# Mutating a nanobody against a Paenibacillus carrier domain-containing protein

The starting design was a 118-residue nanobody (VHH), modelled against helices and loops of a carrier domain-containing protein from Paenibacillus.

Target sequence: MQEQIIAMISEIKDDAQLANRLNEHSSIMEDGGLDSLQLITFLLKVEERFDIEIDFEQFDFDFLESVTTFCNYISELQKTASV

Starting design: QVQLQESGGGLVQAGGSLRLSCTTSGFVDDILFLSWFRQAPGEEREFVGRIIPGGDRIRYADSVKGRFTISRDNAKNTFYLQMNSLKTEDTAVYYCAALGLEDRRKYWGQGTQVTVSS

This is the structural model for those sequences.
């Protein structure tokens, strides 16, 4: 999962070298360098890729503090999905 | 800074229709998610539906699919919840909620009461 998230960020930024600089501790916003539109694009891609629906009530920008934290959030959403 | 104001709640007979409005004080493009929730007395808050304004991606809770529709009017900075085929179990306080992109904060409206009588 972590590698997929990093690859998606690199794709959105159109920067293949970004994948070499990011790891499980990297901040998606700060180290990924996503602006507001890119963040929307990223979240939509995540919903499609992992067949999940991001929950507004549970979602927090703190989940973007690291790739690990965000992957944990995605995993929790997958556990509650009925598919 | 985003402010949300719901309106359009009221009393309606079962089978009837009602349209709720959520007016935002900011630009609509400053909102990552706009969501509708409801809370009946003695129950936990329940997700109703969500729109992602940037992509116009809309999702509904299973309990309201086919009966409720979310839409927006960017010219008025307003989001709508059209509620059709209302049932007594739809009785609740309805809230709009938004996740602001600029300040990265969650915003909640004050709620509007919807009462469906048989």

Residues are numbered sequentially along each chain, not by an antibody scheme. The binder gathered Phe33, Phe37, Leu99 and Trp108 around target Phe56, while its Lys106 hydrogen-bonded to the backbone of that loop. Binder Arg45, Arg50 and Arg59 formed salt bridges with target Glu57, Glu47 and Glu53, respectively.

All structures and binding effects here are model predictions, and experiments might show otherwise. Each trial applied script-chosen mutations to the best design so far, called the reference.

## Trial 1: I52M+K106M

I52M+K106M was predicted to disfavor binding and was dropped. The variant could not be placed reliably. Binder Ile52 had rested against target Leu44, and Lys106 had hydrogen-bonded to the target backbone at Phe56, Glu57 and Phe59. A methionine side chain cannot donate those bonds, a plausible cost, although neither mutation was tested alone.

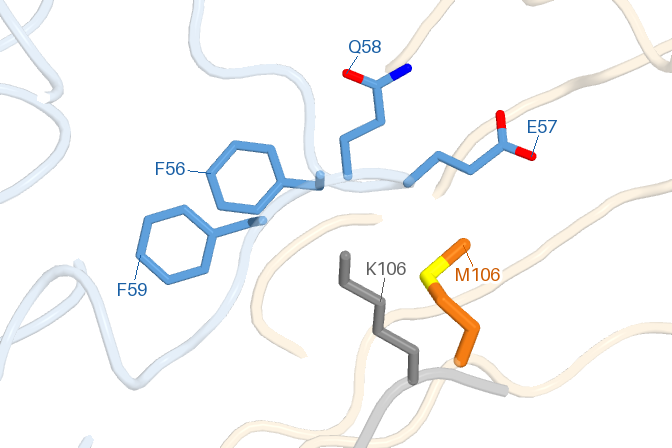
K106M beside target Phe56, Glu57 and Phe59, with the old side chain gray, the new one orange and target residues blue. In every panel, a dashed line is a polar contact in that particular model; the discussion ignores those that don't recur across predictions.

## Trial 2: I52E+R57T

For I52E+R57T, predicted affinity held steady, and the reference stayed. Binder Glu52 still reached target Leu44, whereas Thr57 made no lasting contact. Elsewhere, binder Pro53 met target Ile40 and binder Arg104 paired with target Glu30, perhaps offsetting that loss.

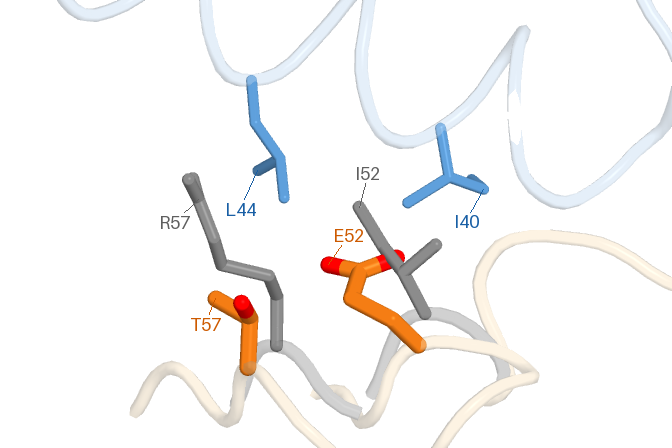
I52E+R57T near target Ile40 and Leu44, with the old binder laid onto the new pose.

## Trial 3: G54V

The G54V variant brought no predicted gain or loss and was not kept. Valine gave the binder's CDR2 a hydrophobic contact with target Ile40 where glycine had no steady partner, but this was apparently too little to matter.

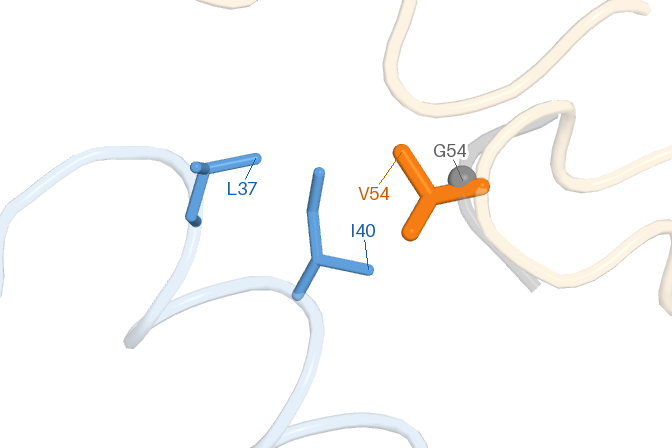
G54V beside target Leu37 and Ile40.

## Trial 4: R59N+L101F

R59N+L101F favored binding in the predictions and became the reference. Binder Leu101 had contacted only target Ser36, while Phe101 spread across target Met29, Asp35, Ser36 and Leu39. Binder Asn59 replaced the salt bridge to target Glu53 with a hydrogen bond. The binder's Leu32 also reached target Phe61, and its Arg104 paired with target Glu30. The broad ring probably suited this partly hydrophobic patch, but either mutation could have contributed.

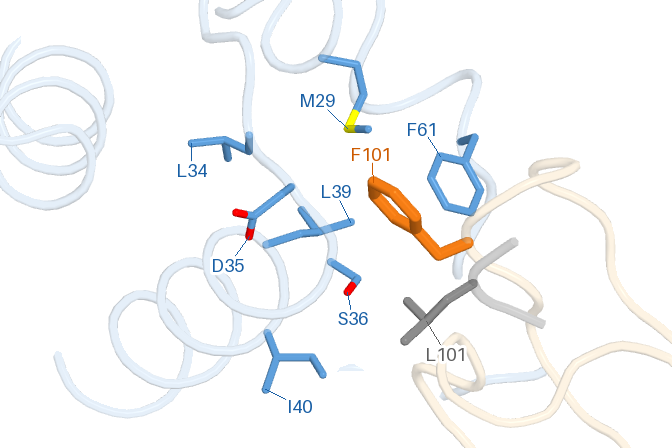
L101F among target Met29, Asp35, Ser36 and Leu39.

## Trial 5: F101Y+R104V

For F101Y+R104V, computed affinity declined sharply, and the pair was discarded. No dependable pose emerged. Valine could not retain binder Arg104's salt bridge to target Glu30 and had less reach toward target Met29 and Phe61. Tyrosine added a hydroxyl that may have been costly to bury.

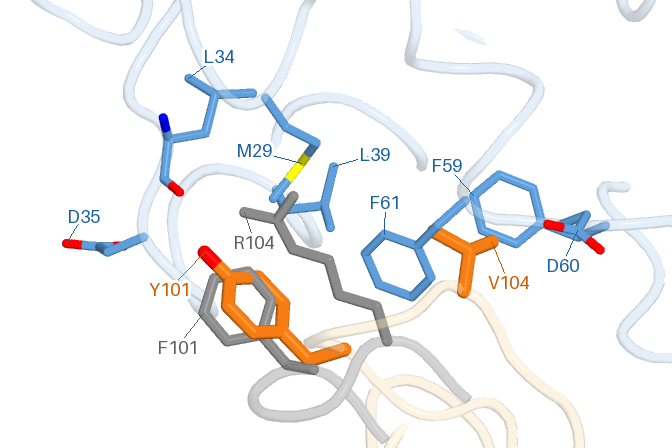
F101Y+R104V laid onto the earlier design's pose, near target Met29, Leu39 and Phe61.

## Trial 6: R57L+F101M

The R57L+F101M variant was dropped, as it was predicted to bind worse. Its placement was uncertain. Binder Arg57 had lain against target Leu44 and paired with target Glu47, a salt bridge leucine cannot make. Flexible methionine may also have covered the target's Met29 patch less well than a rigid ring.

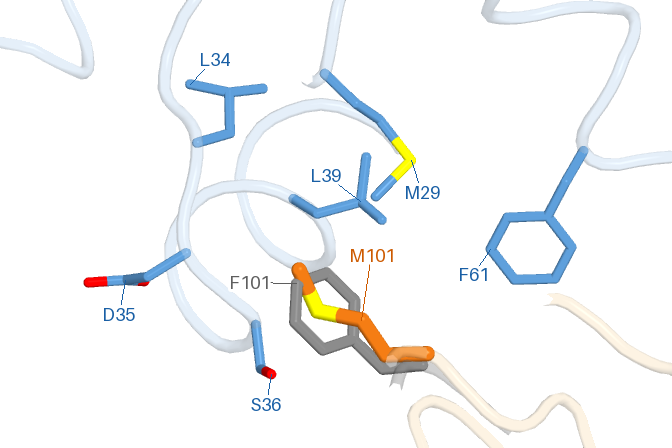
F101M near target Met29, Asp35, Ser36 and Leu39.

## Trial 7: F33M+R50K+A98V+L99N

F33M+R50K+A98V+L99N strongly disfavored modelled binding and was rejected. The complex had no trustworthy arrangement. In the reference, binder Phe33 met target Leu43 and Ile54, binder Arg50 bonded to target Glu47 and the Ile54 backbone, and binder Ala98 grazed target Phe56. Binder Leu99 lay among target Phe56, Phe59 and Phe61, probably a poor setting for polar asparagine, though no single cause was isolated.

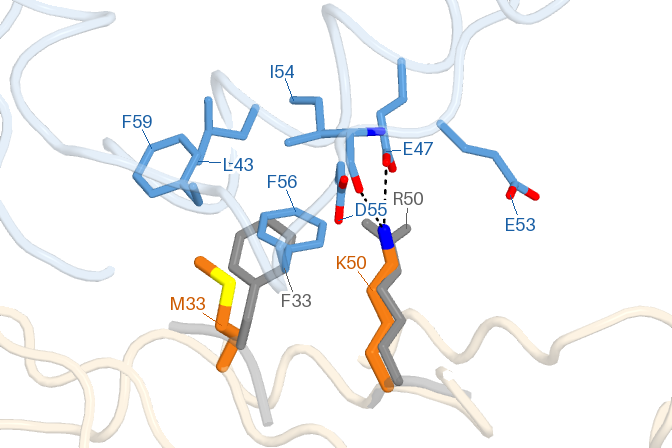
R50K and F33M near target Leu43, Glu47, Ile54 and Phe56.

## Trial 8: G54V

For G54V on the newer reference, predicted affinity held steady, so glycine stayed. The binder's valine now met target Leu37, where glycine had only brushed target Ile40. Binder Ser35 lost its contact with target Phe56, and these small changes may have cancelled.

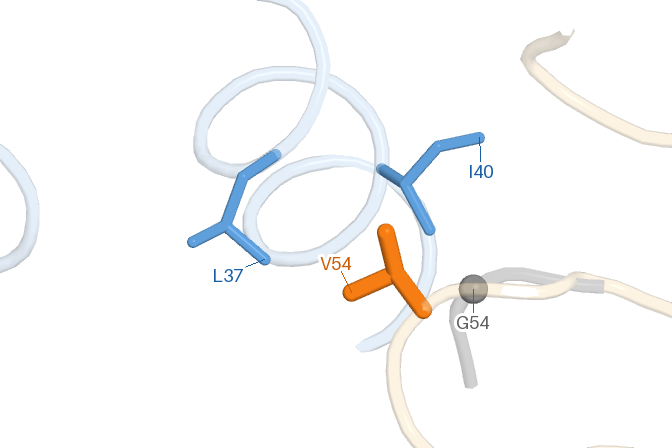
G54V with target Leu37 and Ile40.

## Trial 9: F33R

The F33R variant was expected to bind far worse and was dropped. It found no convincing pose. Binder Phe33 had sat against target Leu43 and Ile54, so arginine likely brought a charge into a hydrophobic area, where shedding its surrounding water would be expensive.

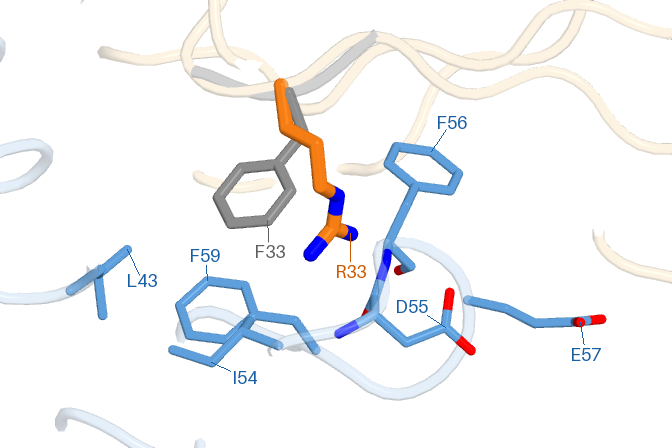
F33R laid onto the earlier design's pose, near target Leu43, Ile54 and Phe56.

## Trial 10: F33I+G54V+N59R+K106R

F33I+G54V+N59R+K106R had a neutral influence on predicted binding and was not adopted. Binder Ile33 met target Phe56 instead of Leu43 and Ile54, binder Val54 reached target Leu37 and Ile40, and binder Arg59 paired with target Glu53 and Glu57. Binder Arg106 held the target backbone at Phe56 and Glu57 but not Phe59. Framework contacts also shifted, and the even result may have hidden opposing effects.

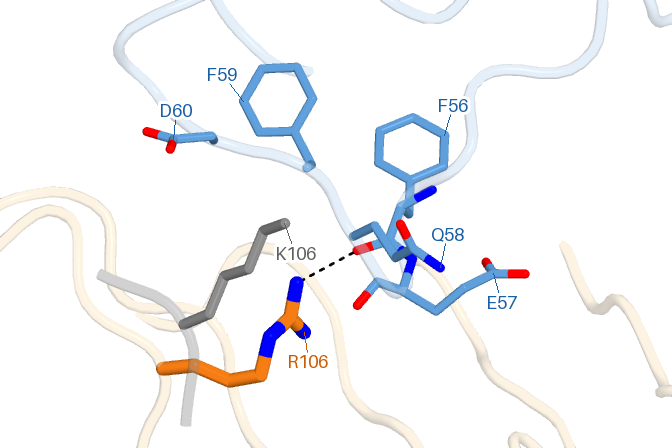
K106R beside the target stretch from Phe56 to Asp60.

## Trial 11: K106R

For K106R alone, predicted affinity improved, making it the reference. Binder Arg106 kept the hydrogen bonds to the target backbone at Phe56, Glu57 and Phe59, but leaned on Glu57 rather than Phe56.

Binder Ser35 and Phe37 also left target Phe56. Target Glu57 lost its salt bridge to binder Arg45, but gained a hydrogen bond from binder Ser35 and contact with binder Phe47. Arginine's longer reach and multiple donors may have let this loop settle more favorably.

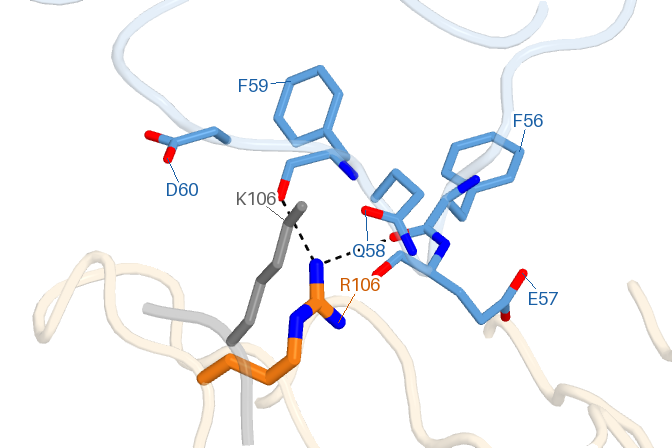
K106R with target Phe56, Glu57 and Phe59.

## Trial 12: R50I+F101I

The R50I+F101I variant was discarded, with much weaker computed binding. Its position on the target was unresolved. Binder Arg50 had by now settled against target Phe56 and formed a salt bridge with target Glu57, which isoleucine could not replace. Removing binder Phe101's ring probably also reduced coverage around target Met29 and Leu39.

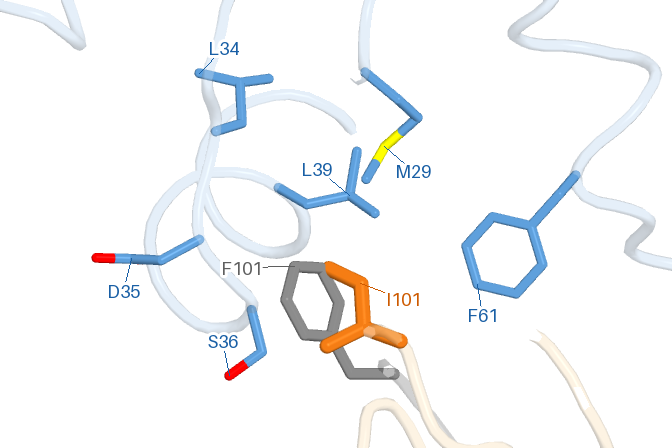
F101I near target Met29, Ser36, Leu39 and Phe61.

## Trial 13: G100Y

G100Y in the binder's CDR3 was predicted to favor binding and was carried forward. Like glycine, tyrosine only skimmed target Phe61. Binder Phe33 gained contact with target Ile40, while binder Asp30 lost its hydrogen bond and packing with target Ser36. These contacts did not explain the gain, although replacing glycine may have steadied the loop.

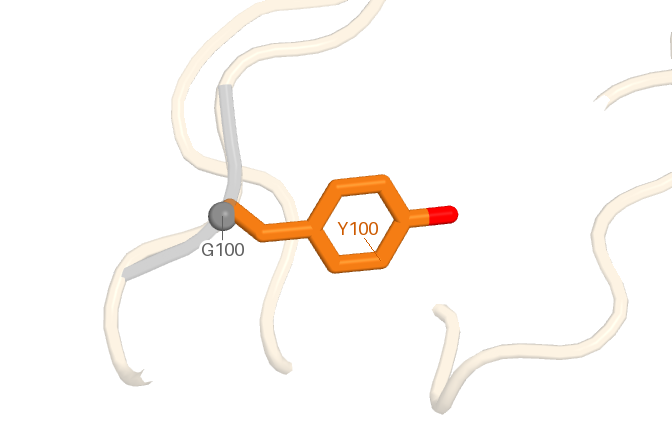
G100Y, with no target residue close enough to be drawn.

## Trial 14: F33I

For F33I, modelled affinity was about unchanged, and the reference stood. Binder Phe33 had touched target Ile40, Phe56 and Phe59, while isoleucine retained only Phe56. A compact, branched hydrophobic side chain apparently sufficed here.

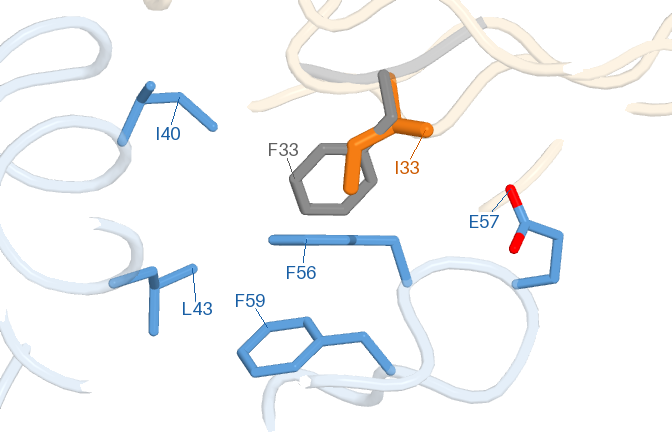
F33I near target Ile40, Phe56 and Phe59.

## Trial 15: F33I+R57L+N59R+Y100F

The F33I+R57L+N59R+Y100F variant was predicted to bind worse and was set aside. Binder Ile33 again met only target Phe56, and binder Leu57 kept target Leu44 but lost the Glu47 salt bridge. Binder Phe100 remained marginal to target Phe61. Binder Arg59 paired with target Glu53, while binder Ser35 lost packing against target Glu57. This trial could not separate their effects.

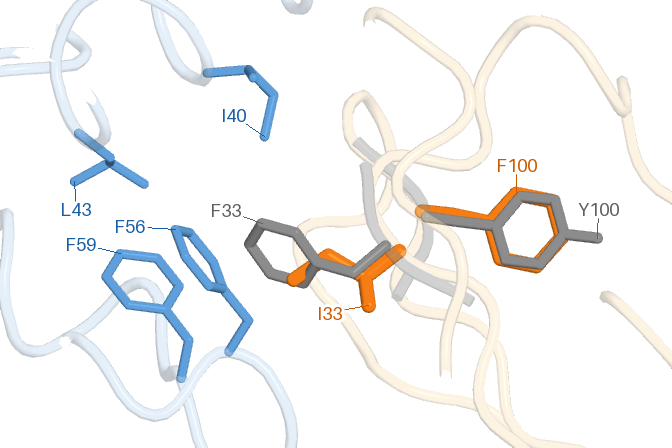
F33I and Y100F with target Ile40, Leu43, Phe56 and Phe59.

## Trial 16: N59R

N59R alone strongly disfavored predicted binding, so asparagine stayed. Binder Asn59 had no lasting contact in this reference, and arginine added a salt bridge to target Glu53. Binder Ser35 again lost packing against target Glu57. The new pairing may have disturbed the loop's seating, but the contacts hardly accounted for so large a decline.

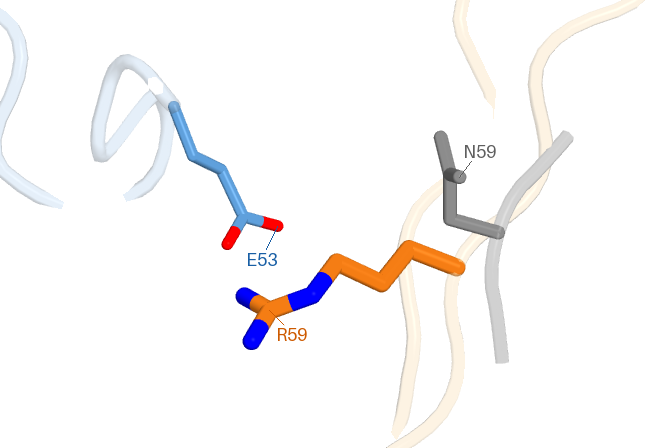
N59R beside target Glu53.

## Trial 17: F33M

For F33M, computed affinity declined, and the mutation was dropped. Binder Met33 kept target Phe56 but lost Ile40 and Phe59. Isoleucine had lost the same contacts without penalty, so methionine's greater flexibility may have been the difference.

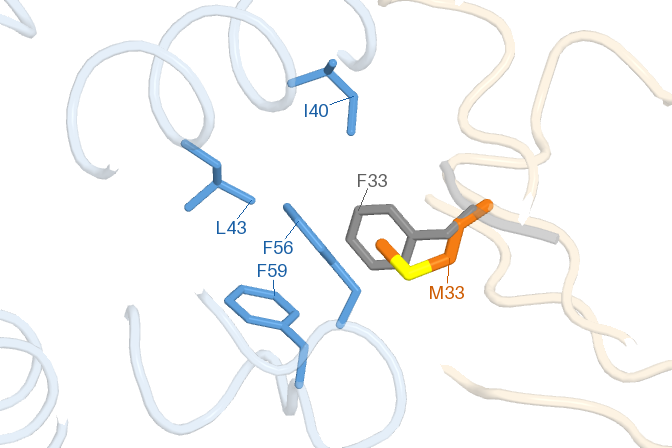
F33M near target Ile40, Phe56 and Phe59.

## Trial 18: F33I+G54V+G55I+R57L

The F33I+G54V+G55I+R57L variant was a keeper, predicted to bind better. Where the glycines had scarcely reached the target, binder Val54 now covered target Leu37 and Ile40, and binder Ile55 joined it on Ile40. Binder Ile33 retained only target Phe56, and binder Leu57 gave up the contacts with target Leu44 and Glu47. Added hydrophobic coverage plausibly helped, but G55I was never tested alone and could not be given sole credit.

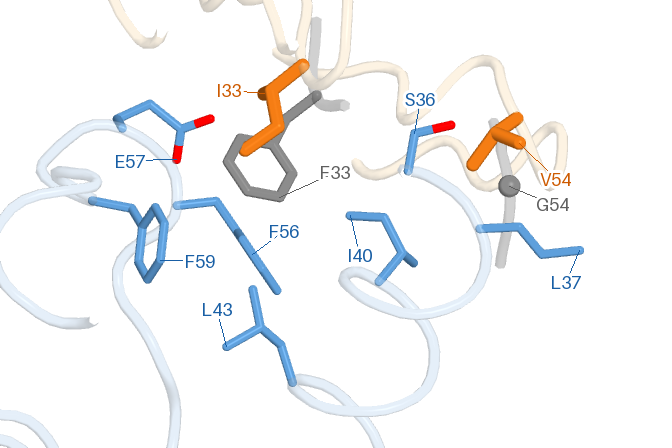
F33I and G54V with target Leu37, Ile40 and Phe56.

## The final design

The design from trial 18 was the best overall, with a confidently modelled interface and far better predicted binding than the start. It carried F33I+G54V+G55I+R57L+R59N+G100Y+L101F+K106R.

Final sequence: QVQLQESGGGLVQAGGSLRLSCTTSGFVDDILILSWFRQAPGEEREFVGRIIPVIDLINYADSVKGRFTISRDNAKNTFYLQMNSLKTEDTAVYYCAALYFEDRRRYWGQGTQVTVSS

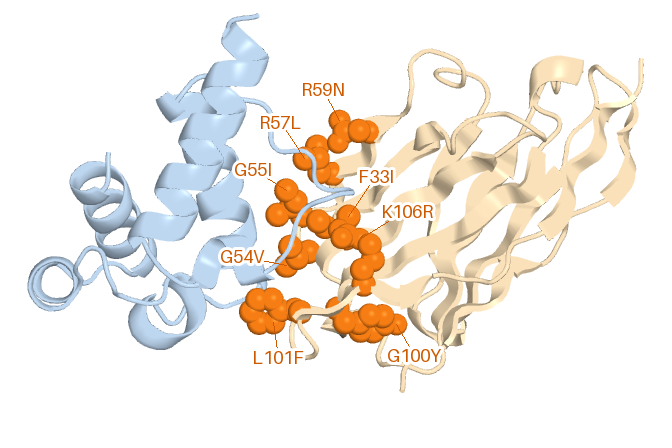
The final complex, with the target pale blue, the binder pale orange and side chains that differ from the start as orange spheres.

## What the predictions favored

On the target's helices, the predictions favored hydrophobic coverage. Binder Leu32, Ile52, Val54 and Ile55 surrounded target Ile40. Binder Phe101 spanned target Met29, Leu39 and Phe61, supported by binder Leu99 and Arg104, the latter pairing with target Glu30.

At the target's Phe56–Phe59 loop, they favored hydrogen-bond donors and positive charge: binder Arg106 on the backbone, and binder Arg50 and Ser35 on target Glu57. Binder position 33 suited phenylalanine or isoleucine against target Phe56. Binder position 100 did better with tyrosine than glycine despite little contact.

The clearest things to avoid in the binder were arginine or methionine at 33 and, in the later designs, arginine at 59 despite its salt bridge. Every variant that replaced binder Arg50, Leu99, Phe101 or Arg104, or removed the charge at 106, also had weaker predicted binding, although those changes were only tested in combinations.